# A helical minibinder on the acidic face of a DUF1292 protein

A phenylalanine on one of the target's strands was the most distinctive residue of this site, an aromatic ring on a surface otherwise rich in aspartate and glutamate. The target was a DUF1292 domain-containing protein, and the binder was a helical design of 89 residues. Every structure and binding outcome here came from prediction, and none was measured.

Target sequence: MKKYWETGEKNDFGKECYKLHFSQFYEEDDENVVAGFVQDETDENIFIYVSKELNVEYDTLFADSIEDAKHQIEDMLIDHWNDEIDYLENRIKSFQDEE

Starting binder: SLEAEMEAYIRKKAADLSPEVREEIIARALRRFRAVREAVERVNEELAELGPESARHLARQEGRKILRAANVRIAREVLEEVREEERRR

A model of the two together, with the target as the first chain:
């Protein structure tokens, strides 16, 4: 599968860890994990996430559910990649513009 | 929007408080969040005028991460601050 969420083992507080796998070439290995999260132990609406792709070691977000957290993290990745596109487009324009 | 997410979170977590106190929490939290947003935007604006294009790109990415983290931090801080104030009354 090109994109899928893996449900990992529960942590010491009984909360399942979730990992997002993404591979354009349908390769399955741990190198394709682009993000992960776990629900906070005491606040059901706070989620702790990590993403090497987003350069986030540990941070938090609000979500209504595990599914909502998944969607938000996917949206963050899409926003990140759109920013990279915008950056490269502007770089091309600057290269073409001699002024 | 991050503001809408913050407000929704506060309304849910402060549902046991009076409407007046709940709106005070929201107003205080939004005021603090907007101050952070303005600071981030000011830095990005300065880099856009003086920095290379790569620095502007990085600053925008870092700014979004800062705002999302501030969103959660501020909401929790203001909730605790106002709850503590209410306990003292």
């Amino acid at each position: 599968m090109k994109k899928y969420w893996e449900t990992g083992e529960k942590n010491d507080f009984g909360k399942e860890c979730y990992k997002l796998h993404f591979s354009q070439f349908y390769e399955e290995d741990d190198e394709n994990v682009v993000a992960g999260f776990v629900q906070d132990e005491t606040d059901e609406n706070i989620f702790i996430y990590v993403s090497k792709e987003l350069n986030v070691e540990y941070d938090t977000l609000f979500a209504d559910s595990i599914e909502d957290a998944k969607h938000q993290i996917e949206d963050m990745l899409i926003d990140h990649w759109n920013d990279e596109i915008d950056y490269l487009e502007n770089r091309i324009k600057s290269f073409q513009d001699e002024e | 929007s991050l503001e809408a997410e913050m407000e929704a979170y506060i309304r849910k977590k402060a549902a046991d408080l009076s409407p007046e106190v709940r709106e005070e929490i929201i107003a205080r939290a939004l005021r603090r969040f907007r101050a952070v947003r303005e600071a981030v935007e000011r830095v990005n604006e300065e880099l856009a005028e003086l920095g290379p294009e790569s620095a502007r790109h990085l600053a925008r990415q870092e700014g979004r991460k800062i705002l999302r983290a501030a969103n959660v931090r501020i909401a929790r801080e203001v909730l605790e601050e106002v709850r503590e104030e209410e306990r003292r009354r």

Each round made one or two swaps in the baseline, meaning the best design up to that point, and was judged against it.

## Along the binder's third helix

Round 1 changed Glu53 to Pro and His57 to Gln, and predicted binding stayed about level. The starting design had no reliable placement on the target. In the variant, Gln57 lay against the target's Asp83 and Tyr87, while Pro53 only grazed that tyrosine. These contacts brought no clear advantage, and neither swap was kept.

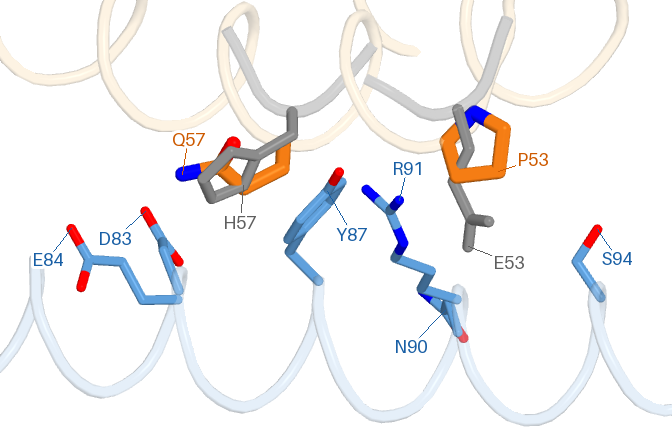
Glu53 to Pro and His57 to Gln, with old side chains in gray, new ones in orange and target residues, including Asp83 and Tyr87, in blue. Dashes in these pictures mark polar contacts in a single prediction; the discussion ignores those that don't recur across predictions.

In round 2, Ser54 to Ile was predicted to diminish binding. A small polar side chain became a branched hydrophobic one, but neither design could be placed with confidence, so there were no contacts to explain the loss. The serine stayed.

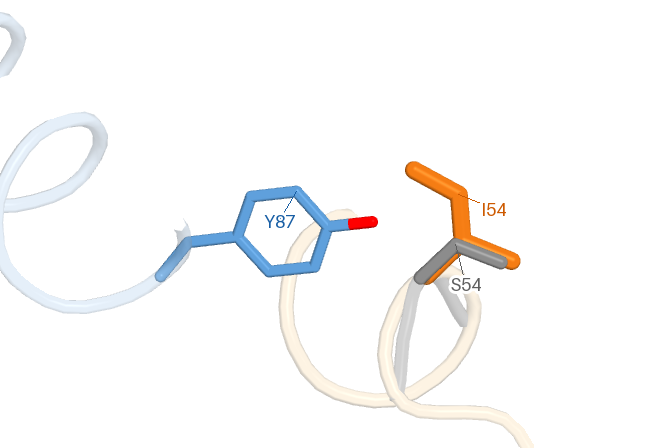
Ser54 to Ile, shown with the target's Tyr87.

Round 3 paired Asn71 to Tyr with Arg76 to Trp, and the result was expected to be a weaker binder. Even with two large aromatics added, the complex remained poorly defined. The cost could not be assigned to either swap, and the starting design remained the baseline.

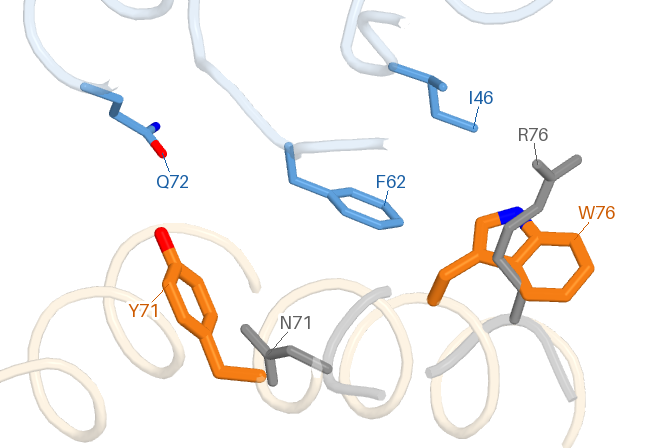
Asn71 to Tyr and Arg76 to Trp, with the target's Ile46, Phe62 and Gln72.

Arg64 to Lys, in round 4, was predicted to boost binding. The binder now took up a well-defined position, with Lys64 forming salt bridges to the target's Asp79 and Asp83, about a helical turn apart. Arginine is also positive, so the difference probably lay in shape, with lysine's compact amino group fitting the paired carboxylates better than a broad guanidinium. This variant became the baseline.

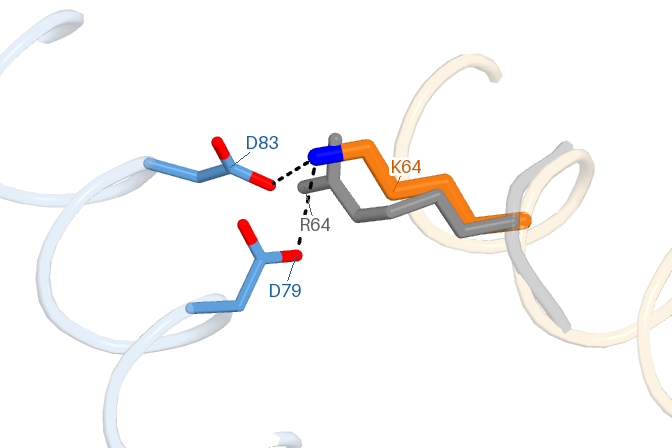
Arg64 to Lys, with the target's Asp79 and Asp83.

## Across the target's strands

Round 5 took Val72 to Leu, which was predicted to diminish binding sharply. The valine had nestled against the target's Ile46, Thr60, Leu61 and Phe62, the phenylalanine that marked the site. With leucine, the binder no longer docked convincingly. Both residues are hydrophobic, so the likely problem was a longer side chain in a space suited to valine, and the swap was dropped.

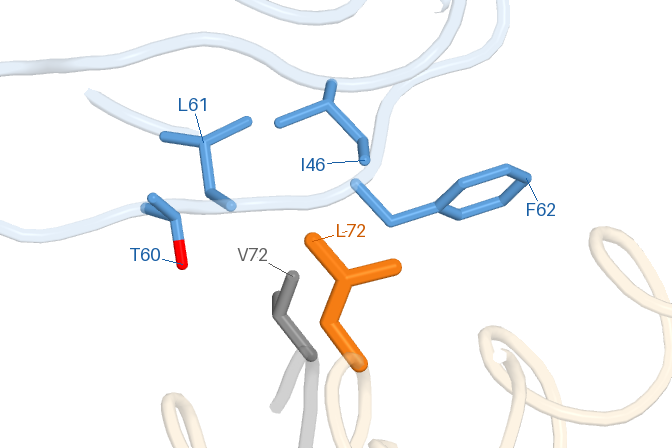
Val72 to Leu, with the target's Ile46, Thr60, Leu61 and Phe62.

With Arg68 to Trp, round 6 gave what was expected to be a much weaker binder. The arginine had rested on the target's Met76, whereas the tryptophan variant had no dependable binding position. Arginine can lay its flexible stem on a methionine and keep its charged tip in polar surroundings, an arrangement that a rigid indole presumably could not copy. Arg68 was retained.

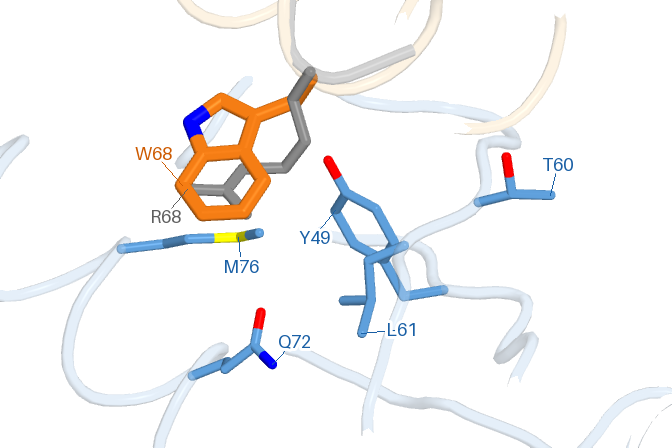
Arg68 to Trp, with target residues including Tyr49, Gln72 and Met76.

## The binder's first helix

Round 7 combined Tyr9 to Phe on the first helix with Ser54 to Asp on the third, and the pair was predicted to diminish binding greatly. Tyr9 had hydrogen-bonded to the target's Asp43 and packed against Asp43, Asn45, Ile46 and Phe62, while Ser54 had only brushed the target's Tyr87. The variant could not be placed reliably and was set aside. Losing the tyrosine hydroxyl was a plausible cause, but so was adding a carboxylate near an acidic target.

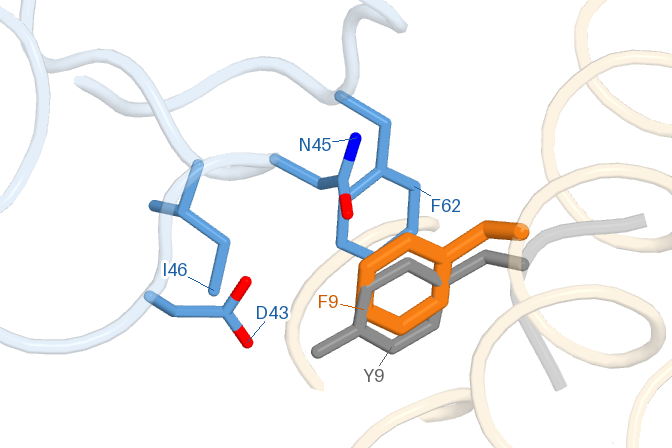
Tyr9 to Phe, with the target's Asp43, Asn45, Ile46 and Phe62.

Round 8 changed Lys13 to Met, and a weaker binder was expected. The lysine had made a salt bridge to Asp43 in a target loop, and had both hydrogen-bonded to and leaned on nearby Asn45. Methionine kept only a glancing contact with Asp43, and the binder's Tyr9 also slipped off the target's Ile46. The loop apparently needed the charged tip as well as the long chain, so Lys13 stayed.

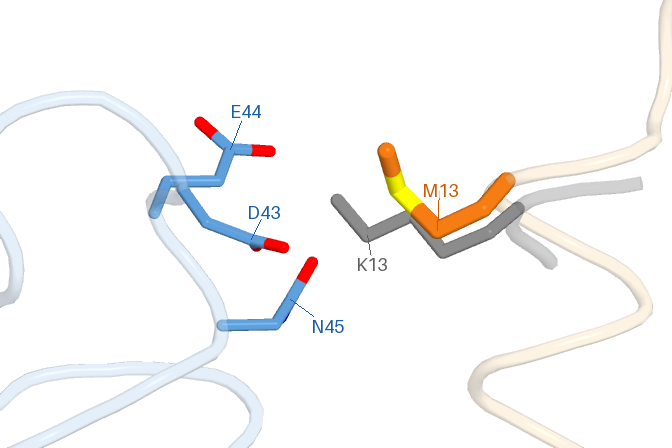
Lys13 to Met, with the target's Asp43, Glu44 and Asn45.

In round 9, Glu5 to Arg was predicted to boost binding. The glutamate had scarcely reached the target's Phe62 and Gln72, whereas arginine packed against Gln72 and formed a salt bridge with the target's Asp68. Pairing with that acid probably outweighed the loss of a hydrogen bond from the binder's Lys65 to the backbone of the target's Leu54. Arg5 joined Lys64 in the baseline.

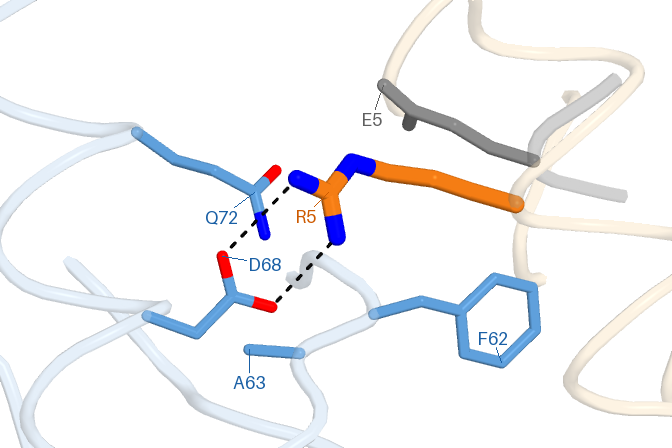
Glu5 to Arg, with the target's Phe62, Ala63, Asp68 and Gln72.

Tyr9 to Leu, the only swap in round 10, was expected to make a far weaker binder. Leucine still touched the target's Asn45 and Phe62, but gave up the hydrogen bond to Asp43 and the packing against Asp43 and Ile46. Elsewhere, the binder's Lys12 lost its hydrogen bond to Asn45, and its Asn71 came away from Phe62. Hydrophobicity alone seemed insufficient where tyrosine had spanned a polar loop and nonpolar strand residues, and Tyr9 was kept.

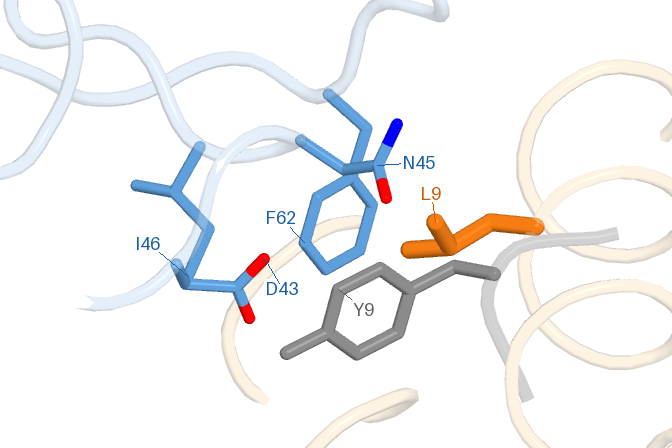
Tyr9 to Leu, with the target's Asp43, Asn45, Ile46 and Phe62.

Round 11 repeated Tyr9 to Phe with Ser54 to Asp, now with Arg5 present, and the pair was again predicted to diminish binding severely. The baseline had the same Tyr9 and Ser54 contacts as before, and the variant again lacked a trustworthy placement. Arg5 did not rescue the combination, which was discarded with the two effects still unseparated.

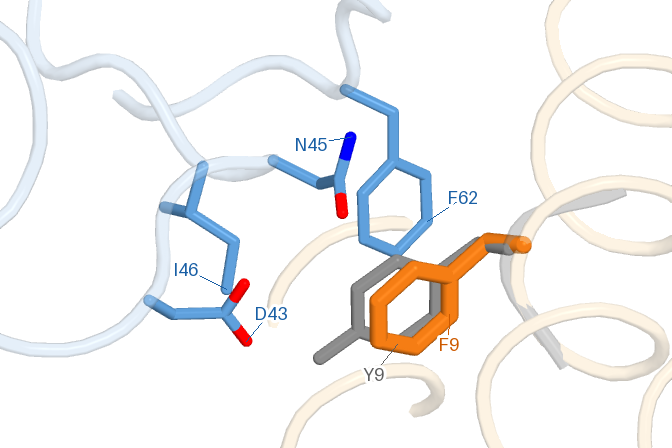
Tyr9 to Phe, with the variant laid onto the earlier design's pose beside the target's Asp43, Asn45, Ile46 and Phe62.

## The middle and far end of the third helix

Round 12 changed the binder's Glu62 to Lys, giving a design expected to be a much weaker binder. Neither side chain held a persistent contact with the target, so the interface did not explain the result. The glutamate may have helped stabilize the binder's own arginine-rich helix, though that was only a guess. It stayed in place.

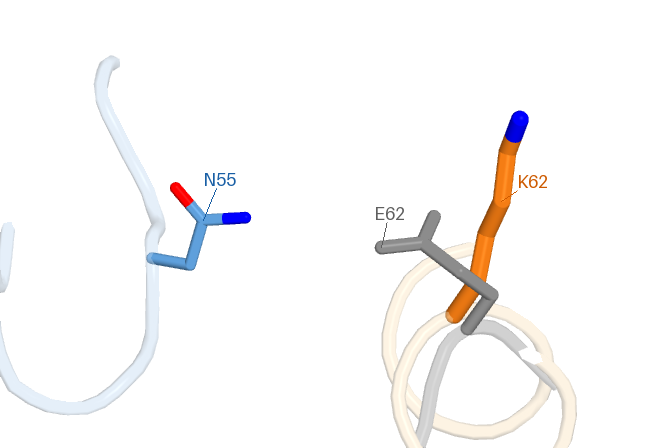
The binder's Glu62 to Lys swap, with the target's Asn55.

Together, Ala69 to Ser and Arg76 to Ile were predicted to boost binding in round 13. The alanine had only skimmed the target's Asp59, and serine added a hydroxyl that hydrogen-bonded to it. Ile76 touched the target's Ile46 more lightly than arginine had, and the binder's Asn71 lost its packing against the target's Phe62. The new hydrogen bond offered a plausible explanation, but neither swap was tested alone. Both were carried forward.

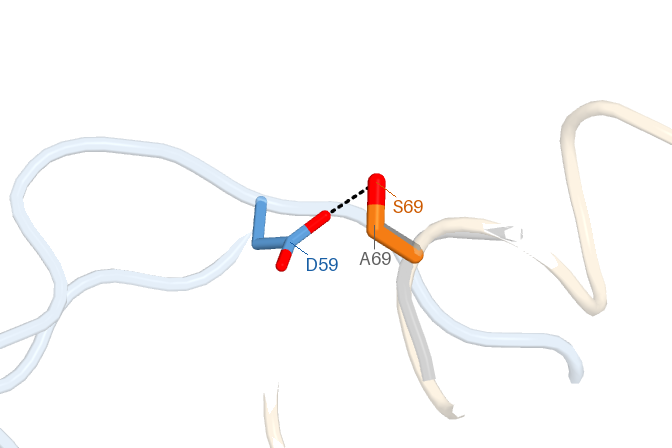
Ala69 to Ser, with the target's Asp59.

## Against the target's long helix

In round 14, the binder's Glu53 to Leu was expected to give a stronger binder. Glutamate had packed only against the target's Tyr87, while leucine also reached Asn90 and Arg91. A nonpolar side chain probably suited the tyrosine ring and the arginine's stem, and removing a negative charge near this acidic helix may also have helped. Leu53 entered the baseline.

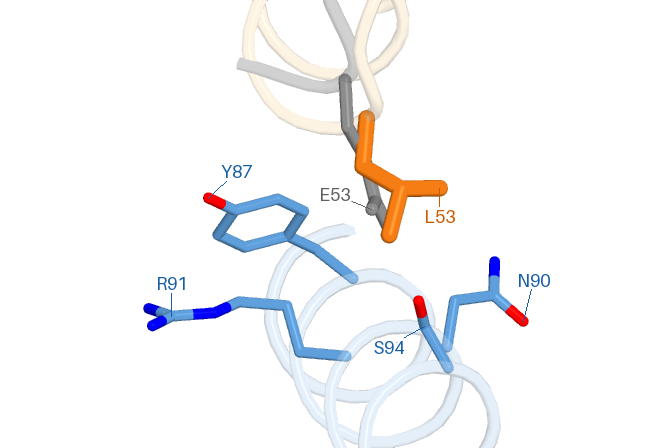
Glu53 to Leu, with the target's Tyr87, Asn90, Arg91 and Ser94.

Lys64 to His, in round 15, was predicted to diminish binding. The salt bridges to the target's Asp79 and Asp83 gave way to a hydrogen bond with Asp83. The binder's Arg60 gained a salt bridge to the target's Asp86, but its Lys13 lost the hydrogen bond to the target's Asn45. Shorter and mostly uncharged, histidine was probably unable to serve both aspartates, and the lysine remained.

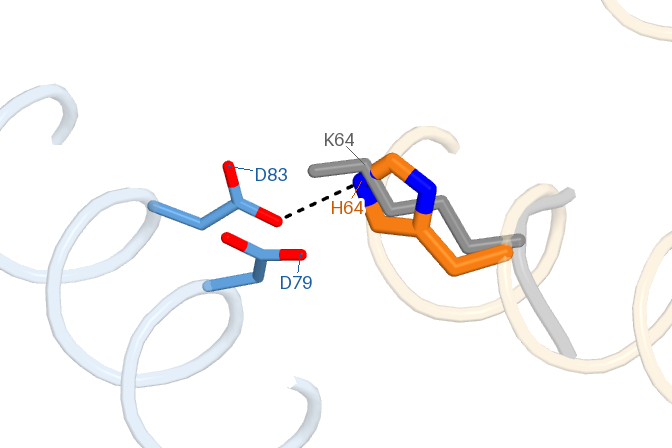
Lys64 to His, with the target's Asp79 and Asp83.

Round 16 took Gln61 to Tyr, and the variant was expected to be a weaker binder. Glutamine had hydrogen-bonded to the target's His80. Tyrosine instead packed against His80 and the target's Leu54, and hydrogen-bonded to the Leu54 backbone. Meanwhile, the binder's Lys13 and Arg68 lost their hydrogen bonds to the target's Asn45 and Tyr49, respectively. The larger ring may have gained its local contacts by shifting the rest of the interface, and it was not adopted.

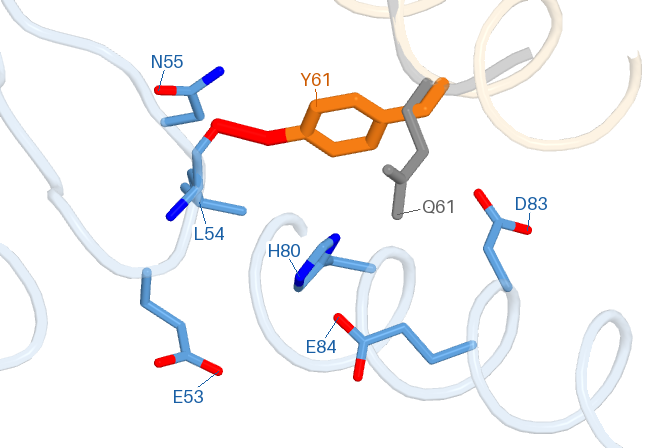
Gln61 to Tyr, with target residues including Leu54, Asn55 and His80.

## The whole interface

The best design was the baseline from round 14, carrying Glu5 to Arg, Glu53 to Leu, Arg64 to Lys, Ala69 to Ser and Arg76 to Ile. Its interface was modelled with confidence, and it was expected to be a far stronger binder than the start.

Best design: SLEARMEAYIRKKAADLSPEVREEIIARALRRFRAVREAVERVNEELAELGPLSARHLARQEGKKILRSANVRIAIEVLEEVREEERRR

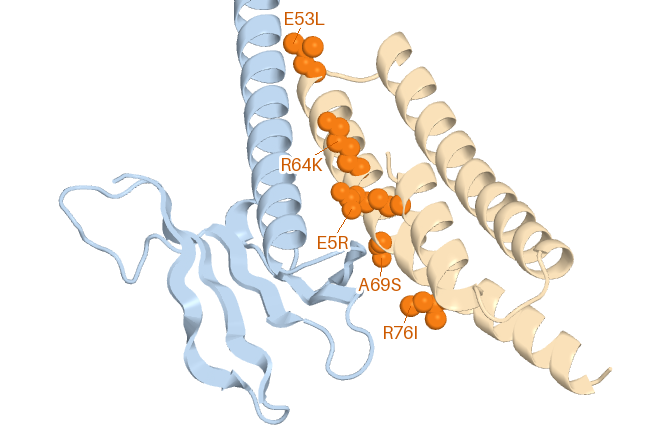
The whole final complex, with the target in pale blue, the binder in pale orange and side chains that differ from the start as orange spheres.

The predictions favored positive charges placed directly opposite the target's acids. These were the binder's Lys64 at Asp79 and Asp83, Arg5 at Asp68 and Lys13 at Asp43, accompanied by Lys12 at Glu44 and Arg60 at Asp83. Around the target's Phe62, they favored a compact valine at binder position 72 and a tyrosine at position 9 that could both pack and hydrogen-bond. At the other end, leucine at position 53 suited the target's Tyr87. In between, the preferred design offered hydrogen bonds from Gln61, Arg68 and Ser69 to the target's His80, Tyr49 and Asp59, although Ser69 was only tested alongside Ile76.

The predictions went against extra bulk at binder positions 61, 68 and 72, arginine or histidine at 64, and the replacements tried for Tyr9, Lys13 and Ser54. They also went against lysine at position 62, so even on this acidic target, added positive charge was favored only where it had a partner within reach.